Student: The target is a DUF4276 family protein from Hoylesella: MSVKRLIIICEGETEQEFCKALLMPELSKQNISVYCPRIKKSMGGIVKWDDLRNQILNHLRENAFVTLFIDYYGLTDKHHFPAWEEVLCKQDKQEIINRLCEGMECDINDRRFIPYIQLHEFESLLFHDIDSFDHVFSEKDFIDRDELTHILEQYPNPEEINNGRDTSPSHRLSKIINGYQKVIYGNVIAMEIGLDGIRKKCPLFNKWVERLLALS

The starting nanobody is: AVQLQASGGGFVQPGGSLRLSCAASGFTSRYYSMGWFRQAPGKEREFVSSILSILGYTNYADSVKGRFTISRDNSKNTVYLQMNSLRAEDTATYYCAKIKFPQDGEEADYWGQGTQVTVSS

Computed backbone of the complex, before any changes:
Amino acid sequence: MSVKRLIIICEGETEQEFCKALLMPELSKQNISVYCPRIKKSMGGIVKWDDLRNQILNHLRENAFVTLFIDYYGLTDKHHFPAWEEVLCKQDKQEIINRLCEGMECDINDRRFIPYIQLHEFESLLFHDIDSFDHVFSEKDFIDRDELTHILEQYPNPEEINNGRDTSPSHRLSKIINGYQKVIYGNVIAMEIGLDGIRKKCPLFNKWVERLLALS
Amino acid sequence: AVQLQASGGGFVQPGGSLRLSCAASGFTSRYYSMGWFRQAPGKEREFVSSILSILGYTNYADSVKGRFTISRDNSKNTVYLQMNSLRAEDTATYYCAKIKFPQDGEEADYWGQGTQVTVSS
Repeated sequence: MSVKRLIIICEGETEQEFCKALLMPELSKQNISVYCPRIKKSMGGIVKWDDLRNQILNHLRENAFVTLFIDYYGLTDKHHFPAWEEVLCKQDKQEIINRLCEGMECDINDRRFIPYIQLHEFESLLFHDIDSFDHVFSEKDFIDRDELTHILEQYPNPEEINNGRDTSPSHRLSKIINGYQKVIYGNVIAMEIGLDGIRKKCPLFNKWVERLLALS
Repeated sequence: AVQLQASGGGFVQPGGSLRLSCAASGFTSRYYSMGWFRQAPGKEREFVSSILSILGYTNYADSVKGRFTISRDNSKNTVYLQMNSLRAEDTATYYCAKIKFPQDGEEADYWGQGTQVTVSS
């Protein structure tokens, strides 16, 4: 059986740990070998499209499929992503993500490239249910557990939790959980929810995982 | 039942090294830290080091940073504390502990029996 090679270019350490802890085990069962490099030239976030594009093309030369695990939150006009001007007037978040992904796909023009942008932030994926948080945290670890409950009720699809400066998923978690640390706490919560749980509630994320599993 | 078996203590001269081991059994949770605390006679028990079961993140008390290294062997469910450049003030009974996540030094769920470390010329 031939092993397919997949490279997941991760925006940061949080995404790398997620890939190692939750994605790699499931992809390995499907004979997909995974490597999760960080974005080159990054100082802790996204880079200009030209730099990311060059990294994607270099990885494609490694006889591998290439995908991205990057957040929408940090994207601005300064990054010059394909189709950026077209999405500025759109209101539907899924439509914005789809158009940006189409732009990247057209610019790369290689069937082995699978575009993905996490709507808003990685932390969107963590807003699954209250039981997952209660299994990880005790009463003293919460600043405001009631606020978590309200967010879970308001957003049945956690991907829709908006990305304003004070309303981003990560900002919300830092106000809910005492001492929230993005890489460690985020991935412990994600491990408690599990990949199947995240996929059930997050349609864009699930479609991405389906495409990755279909490589086998 | 949860059991923590600490070993590897002993007598060593200043500047020497020791390696402590803590074998764990009875754990069913995957979200915890294992760590080391120590208690010198007449003093309160103090945090030394810990390692998170998932992701392998480590933490160290300031007094031991650069001299002690915590590690684990998941296949044996065992945590190790490599103690280098030992000083007289490191003399204490060392206890292995299970620490509830999120990691802070305030709550250990379970304690092992101690192992004595004595640093003296």

Tutor: Every structure and effect here comes from a computed prediction, not a measurement.

Student: The first change is F101L. The binder's Phe101, in CDR3, rests against the target's Val136, Ile184, Tyr185 and Val188. Is the mutant predicted to be better, worse or tied?

Tutor: Far worse, with no reliable pose. Leucine probably cannot cover this hydrophobic patch as a broad ring does. The starting design remains our baseline until a mutant beats it.

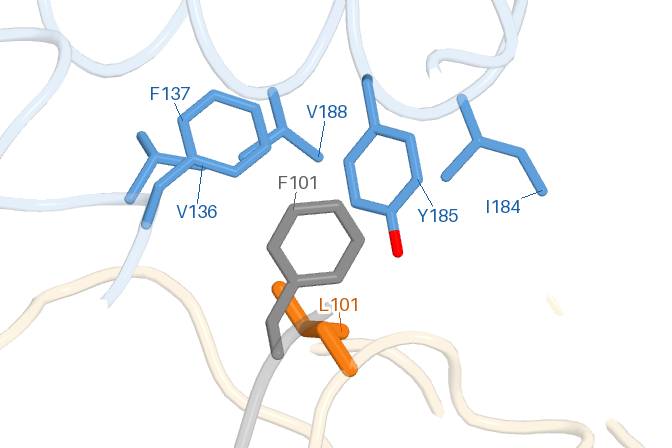
F101L, with the old side chain gray, the new one orange, and target residues including Val136, Ile184, Tyr185 and Val188 blue. Dashes in these pictures mark polar contacts in a single prediction; a bond that most other predictions lack is treated as absent in the text.

Student: K100S replaces the CDR3 lysine that forms a salt bridge with the target's Asp141. For predicted binding, is that an upgrade or a downgrade?

Tutor: A downgrade, and the binder's placement becomes uncertain. Short, neutral serine cannot supply that charge pair, which likely explains the loss.

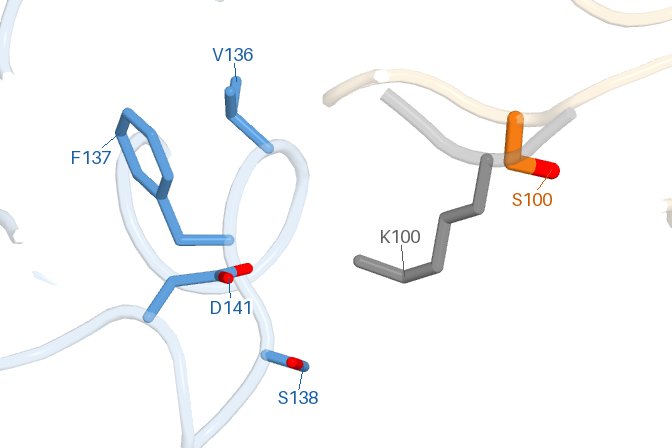
K100S beside the target's Ser138 and Asp141.

Student: F101Y adds a hydroxyl to the ring facing the target's Val136, Ile184, Tyr185 and Val188. Does it leave modelled binding unchanged?

Tutor: No, predicted binding falls sharply, and no convincing pose emerges. Burying a polar group without a partner may be costly here, or there may be no room.

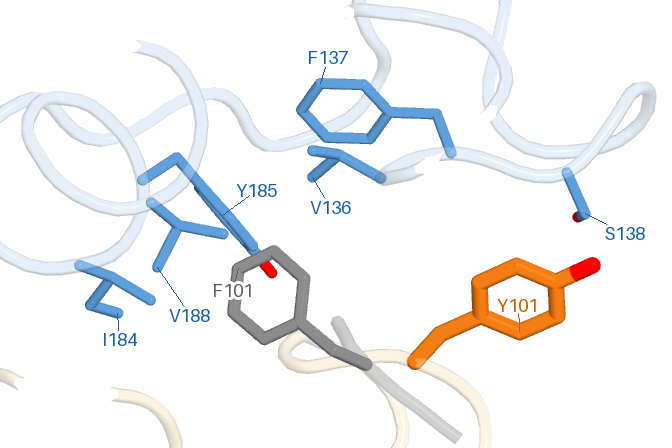
F101Y among the target's Val136, Ile184, Tyr185 and Val188.

Student: Y31F comes with E106Y. In CDR1, Tyr31 touches the target's Val188, Met191 and Glu192, hydrogen bonding to the backbone of the latter two. Glu106, in CDR3, has no steady partner. By your best estimate, does the pair strengthen, weaken or preserve binding?

Tutor: Weakens it, by this prediction, and the pose is unclear. Losing the hydrogen bonds could matter, but either change may be responsible.

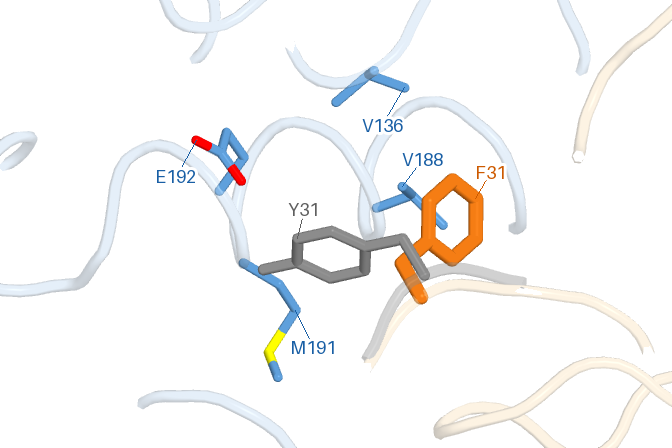
Y31F, laid onto the baseline pose, near the target's Val188, Met191 and Glu192.

Student: Y57N alters a CDR2 tyrosine lying against the target's Val183 and Ile184. Which tag does the prediction give: better, worse or tie?

Tutor: Worse by a wide margin, without a dependable pose. Small, polar asparagine seems poorly suited to those two greasy side chains.

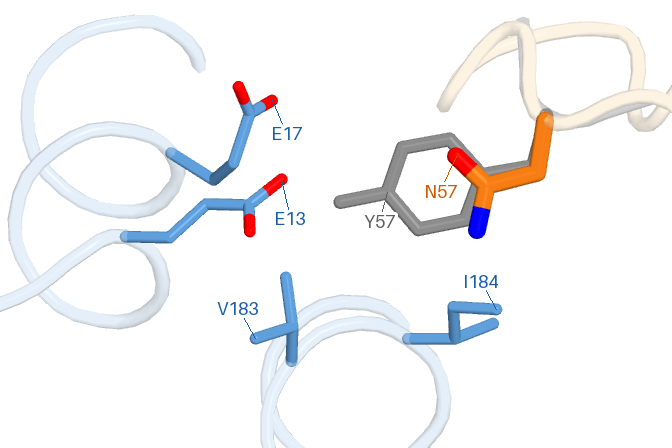
Y57N, laid onto the baseline pose, near the target's Glu17, Val183 and Ile184.

Student: The binder's Pro102, in CDR3, nestles against the target's Phe137, Asp141 and Tyr185. Is P102F an expected upgrade or downgrade?

Tutor: A large downgrade, and the binder cannot be placed confidently. Proline's compact ring may both fit this spot and hold the loop in shape.

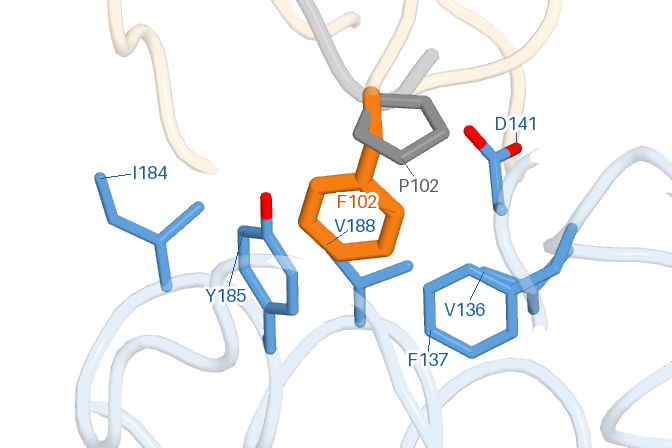
P102F beside the target's Phe137, Asp141 and Tyr185.

Student: Gly105, also in CDR3, makes no lasting target contact. Does G105L leave binding as it is?

Tutor: No, computed binding drops steeply, with no trustworthy pose. Contacts don't explain this; perhaps the loop needs a backbone bend that glycine adopts easily.

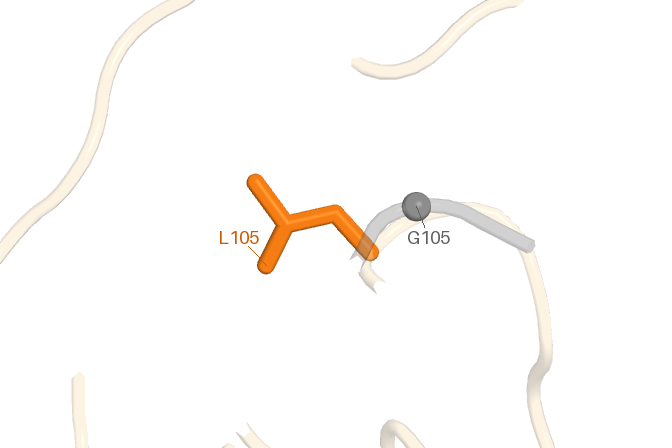
G105L, laid onto the baseline pose, with no target residue close enough to draw.

Student: Y57F removes the hydroxyl from the ring touching the target's Val183 and Ile184. Would you estimate stronger, weaker or preserved binding?

Tutor: Stronger, as modelled, so Y57F joins the baseline. The binder's Phe57 keeps both contacts and also meets the target's Glu17. The ring probably does the useful packing and settles better without the hydroxyl.

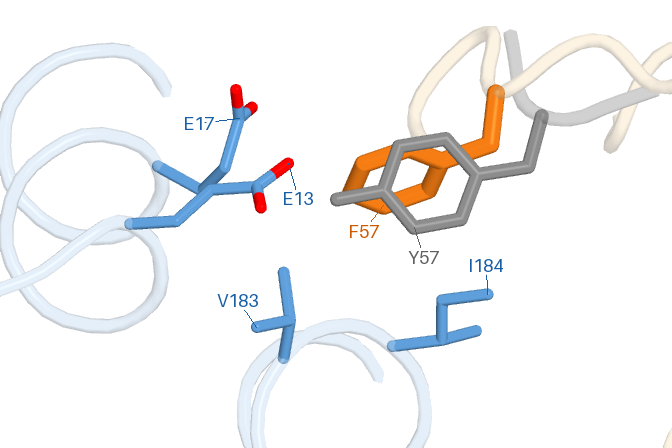
Y57F beside the target's Glu17, Val183 and Ile184.

Student: Now K100R. The binder's Lys100 pairs with the target's Asp141 but lies near its positively charged Lys140. Better, worse or a tie in the prediction?

Tutor: Better, and K100R is carried forward too. The binder's Arg100 keeps the salt bridge, hydrogen bonds to the target's Ser138 and leans against its Lys140, despite the like charge. Arginine's broad tip likely helps by reaching several partners at once.

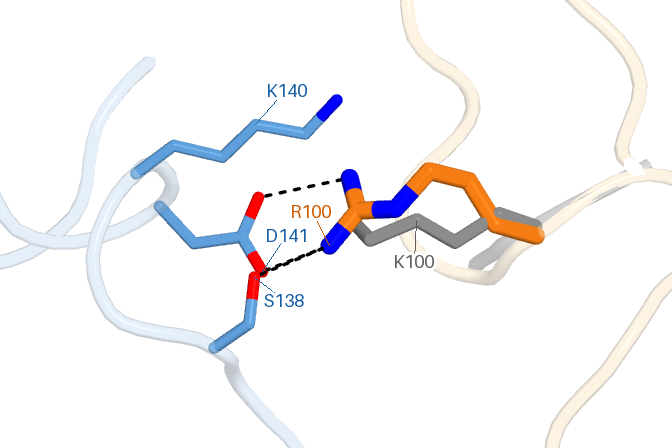
K100R beside the target's Ser138, Lys140 and Asp141.

Student: Take F57V with R100K. The binder's Phe57 touches the target's Glu17, Val183 and Ile184, while its Arg100 engages the target's Ser138, Lys140 and Asp141. An upgrade or a downgrade?

Tutor: A severe predicted downgrade, leaving the pose unresolved. Lysine undoes the previous gain, and valine probably covers less surface than a ring, though their shares aren't separated here.

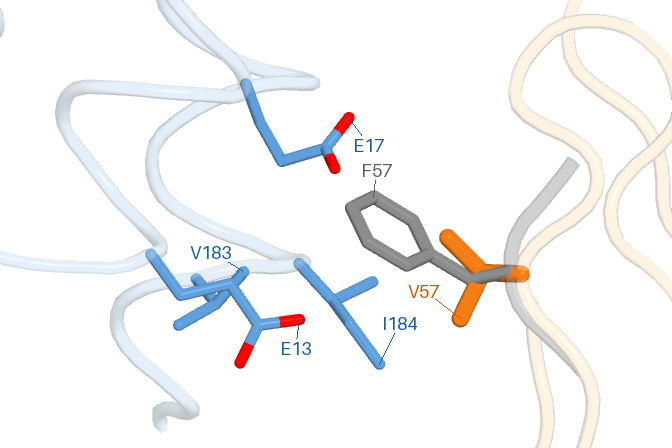
F57V, laid onto the baseline pose, near the target's Glu17, Val183 and Ile184.

Student: P102Y replaces the proline sitting against the target's Phe137, Asp141 and Tyr185. Is binding unaffected?

Tutor: No, it is predicted to fall a long way, with no clear placement. As with phenylalanine, a bulky ring may crowd the site or unsettle the loop.

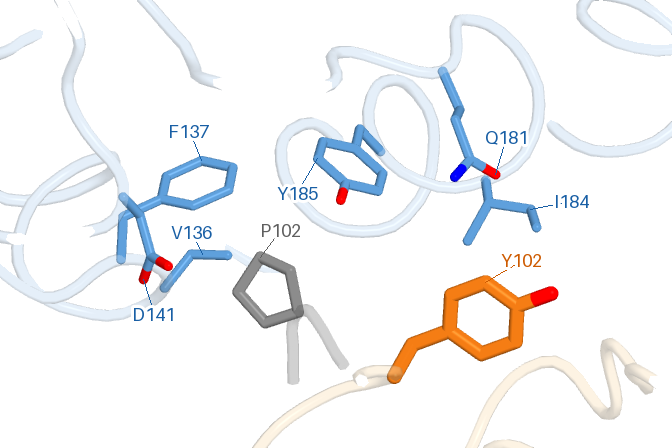
P102Y, laid onto the baseline pose, near the target's Phe137, Asp141 and Tyr185.

Student: R30G comes with D104S. In the current baseline, Arg30 of CDR1 forms a salt bridge with the target's Glu192, and Asp104 of CDR3 forms one with the target's Lys140. What is your estimate: strengthened, weakened or preserved?

Tutor: Weakened, according to the prediction. Neither new residue holds a steady contact. The binder's Tyr31 also stops packing against the target's Glu192, and its Arg100 loses the hydrogen bond to the target's Ser138 and the packing against Lys140 there. The charge pairs may steady their neighbours, but neither change can be blamed alone.

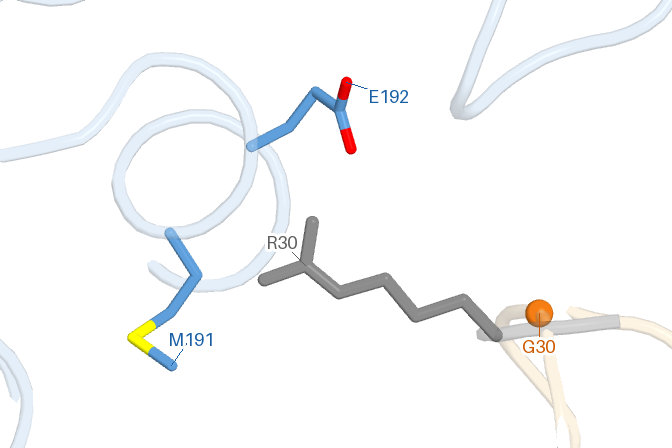
R30G beside the target's Met191 and Glu192.

Student: Consider F57I with F101W. The binder's Phe57 meets the target's Glu17, Val183 and Ile184, and its Phe101 covers the target's Val136, Ile184, Tyr185 and Val188. Would you tag this mutant better, worse or tied?

Tutor: Much worse, as computed. Of those target partners, isoleucine keeps only Ile184, and tryptophan loses Val136, although the binder's Leu55 gains contact with the target's Ile184. Shape seems to matter beyond hydrophobicity, at one position or both.

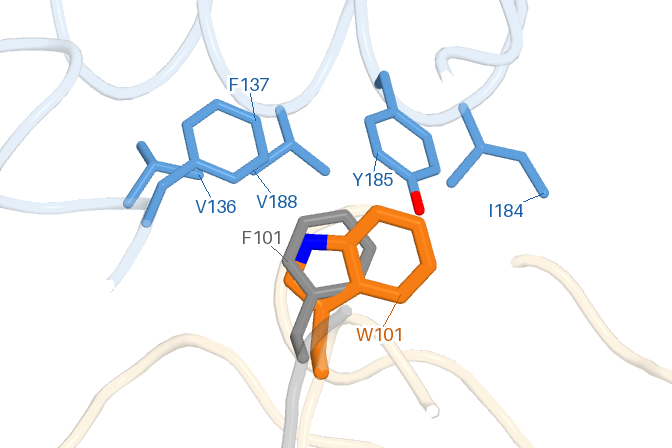
F101W among the target's Val136, Ile184, Tyr185 and Val188.

Student: Next is R30K with A108P. The binder's Arg30 pairs with the target's Glu192, while Ala108, in CDR3, has no stable contact. Is binding upgraded or downgraded?

Tutor: Upgraded, in the prediction, and both changes enter the baseline. Lysine keeps the salt bridge, proline makes no steady contact, and the binder's Ile54 now reaches the target's Val188. Proline might stiffen CDR3, or lysine might seat CDR1 better; the credit cannot be assigned.

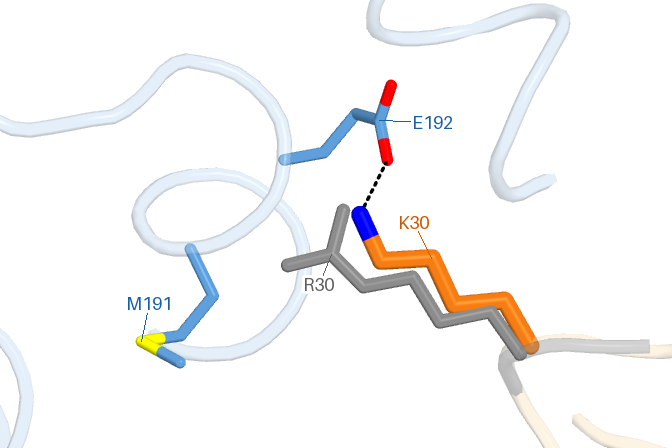
R30K beside the target's Met191 and Glu192.

Student: Leu52, in CDR2, only grazes the target's Ile184 and Val188. Does L52Y leave binding the same?

Tutor: No, expected binding goes down greatly. The tyrosine presses on the target's Ile184, and the binder's Phe57 reaches the target's Glu13, but the binder's Ile54 and Leu55 both lose the target's Val188. The larger ring may lever CDR2 out of position.

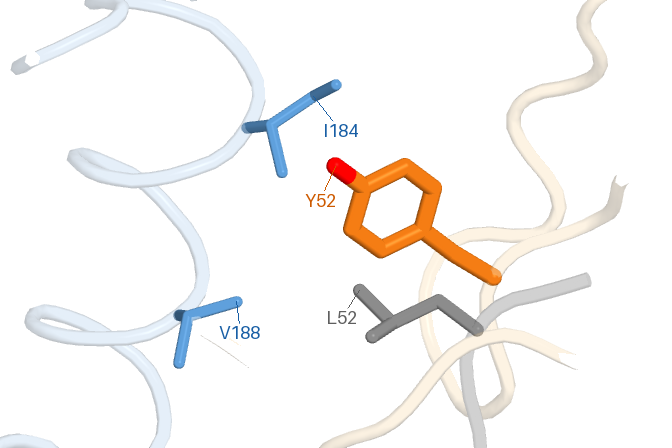
L52Y beside the target's Ile184 and Val188.

Student: P102I swaps the proline touching the target's Phe137, Asp141 and Tyr185 for a branched side chain. Do you estimate that it strengthens, weakens or preserves binding?

Tutor: Weakens it greatly, by this prediction. Isoleucine retains only the target's Tyr185. The binder's Asp104 loses its bridge to the target's Lys140, while the binder's Tyr31 picks up the target's His135. Together with the aromatic replacements, this suggests that proline's shape and backbone restraint matter.

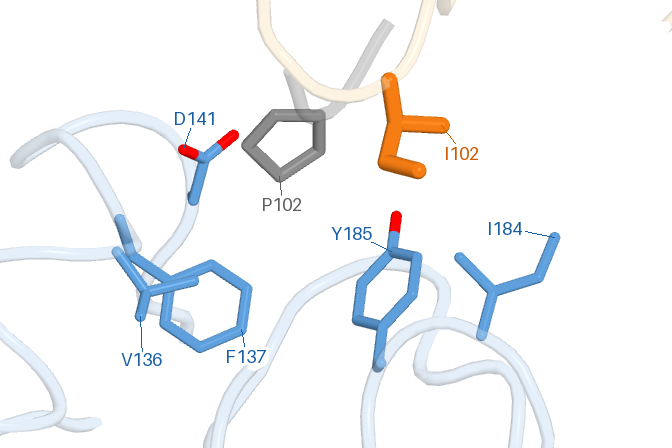
P102I beside the target's Phe137, Asp141 and Tyr185.

Student: Which design ranks best overall?

Tutor: The one carrying R30K, Y57F, K100R and A108P. It is predicted to be far better than the start, with moderate confidence in its interface: AVQLQASGGGFVQPGGSLRLSCAASGFTSKYYSMGWFRQAPGKEREFVSSILSILGFTNYADSVKGRFTISRDNSKNTVYLQMNSLRAEDTATYYCAKIRFPQDGEEPDYWGQGTQVTVSS

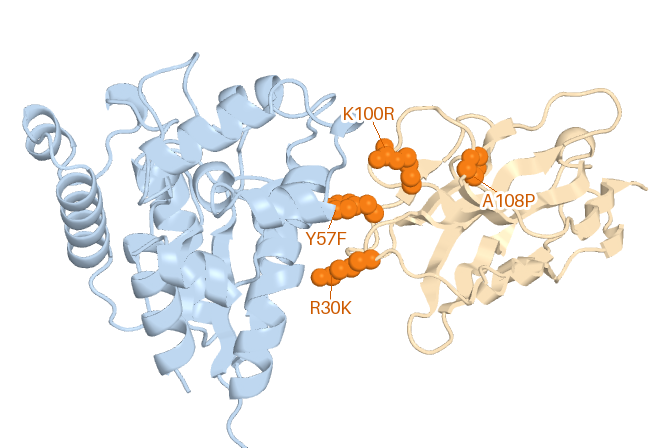
The whole final complex, with the target pale blue, the binder pale orange and side chains that differ from the start as orange spheres.

Student: So what does this target want from a binder?

Tutor: The predictions favor closely fitted hydrophobic groups on its helical surface. That means phenylalanine at binder position 101, against the target's Val136, Ile184, Tyr185 and Val188, with proline at 102 and another phenylalanine at 57. The binder's Tyr31, Ile54 and Leu55 complete the cover around the target's Val188.

Around that core, they favor complementary charges: arginine at binder position 100 for the target's Asp141, lysine at 30 for its Glu192, and acidic residues at 104 and 106 for its Lys140. Of these, only position 100 is varied alone, and proline at 108 is likewise supported only in a pair. They disfavor shrinking the phenyl rings or adding hydroxyls to them, replacing the binder's Pro102, removing the charge pairs, and adding bulk at binder positions 52 or 105.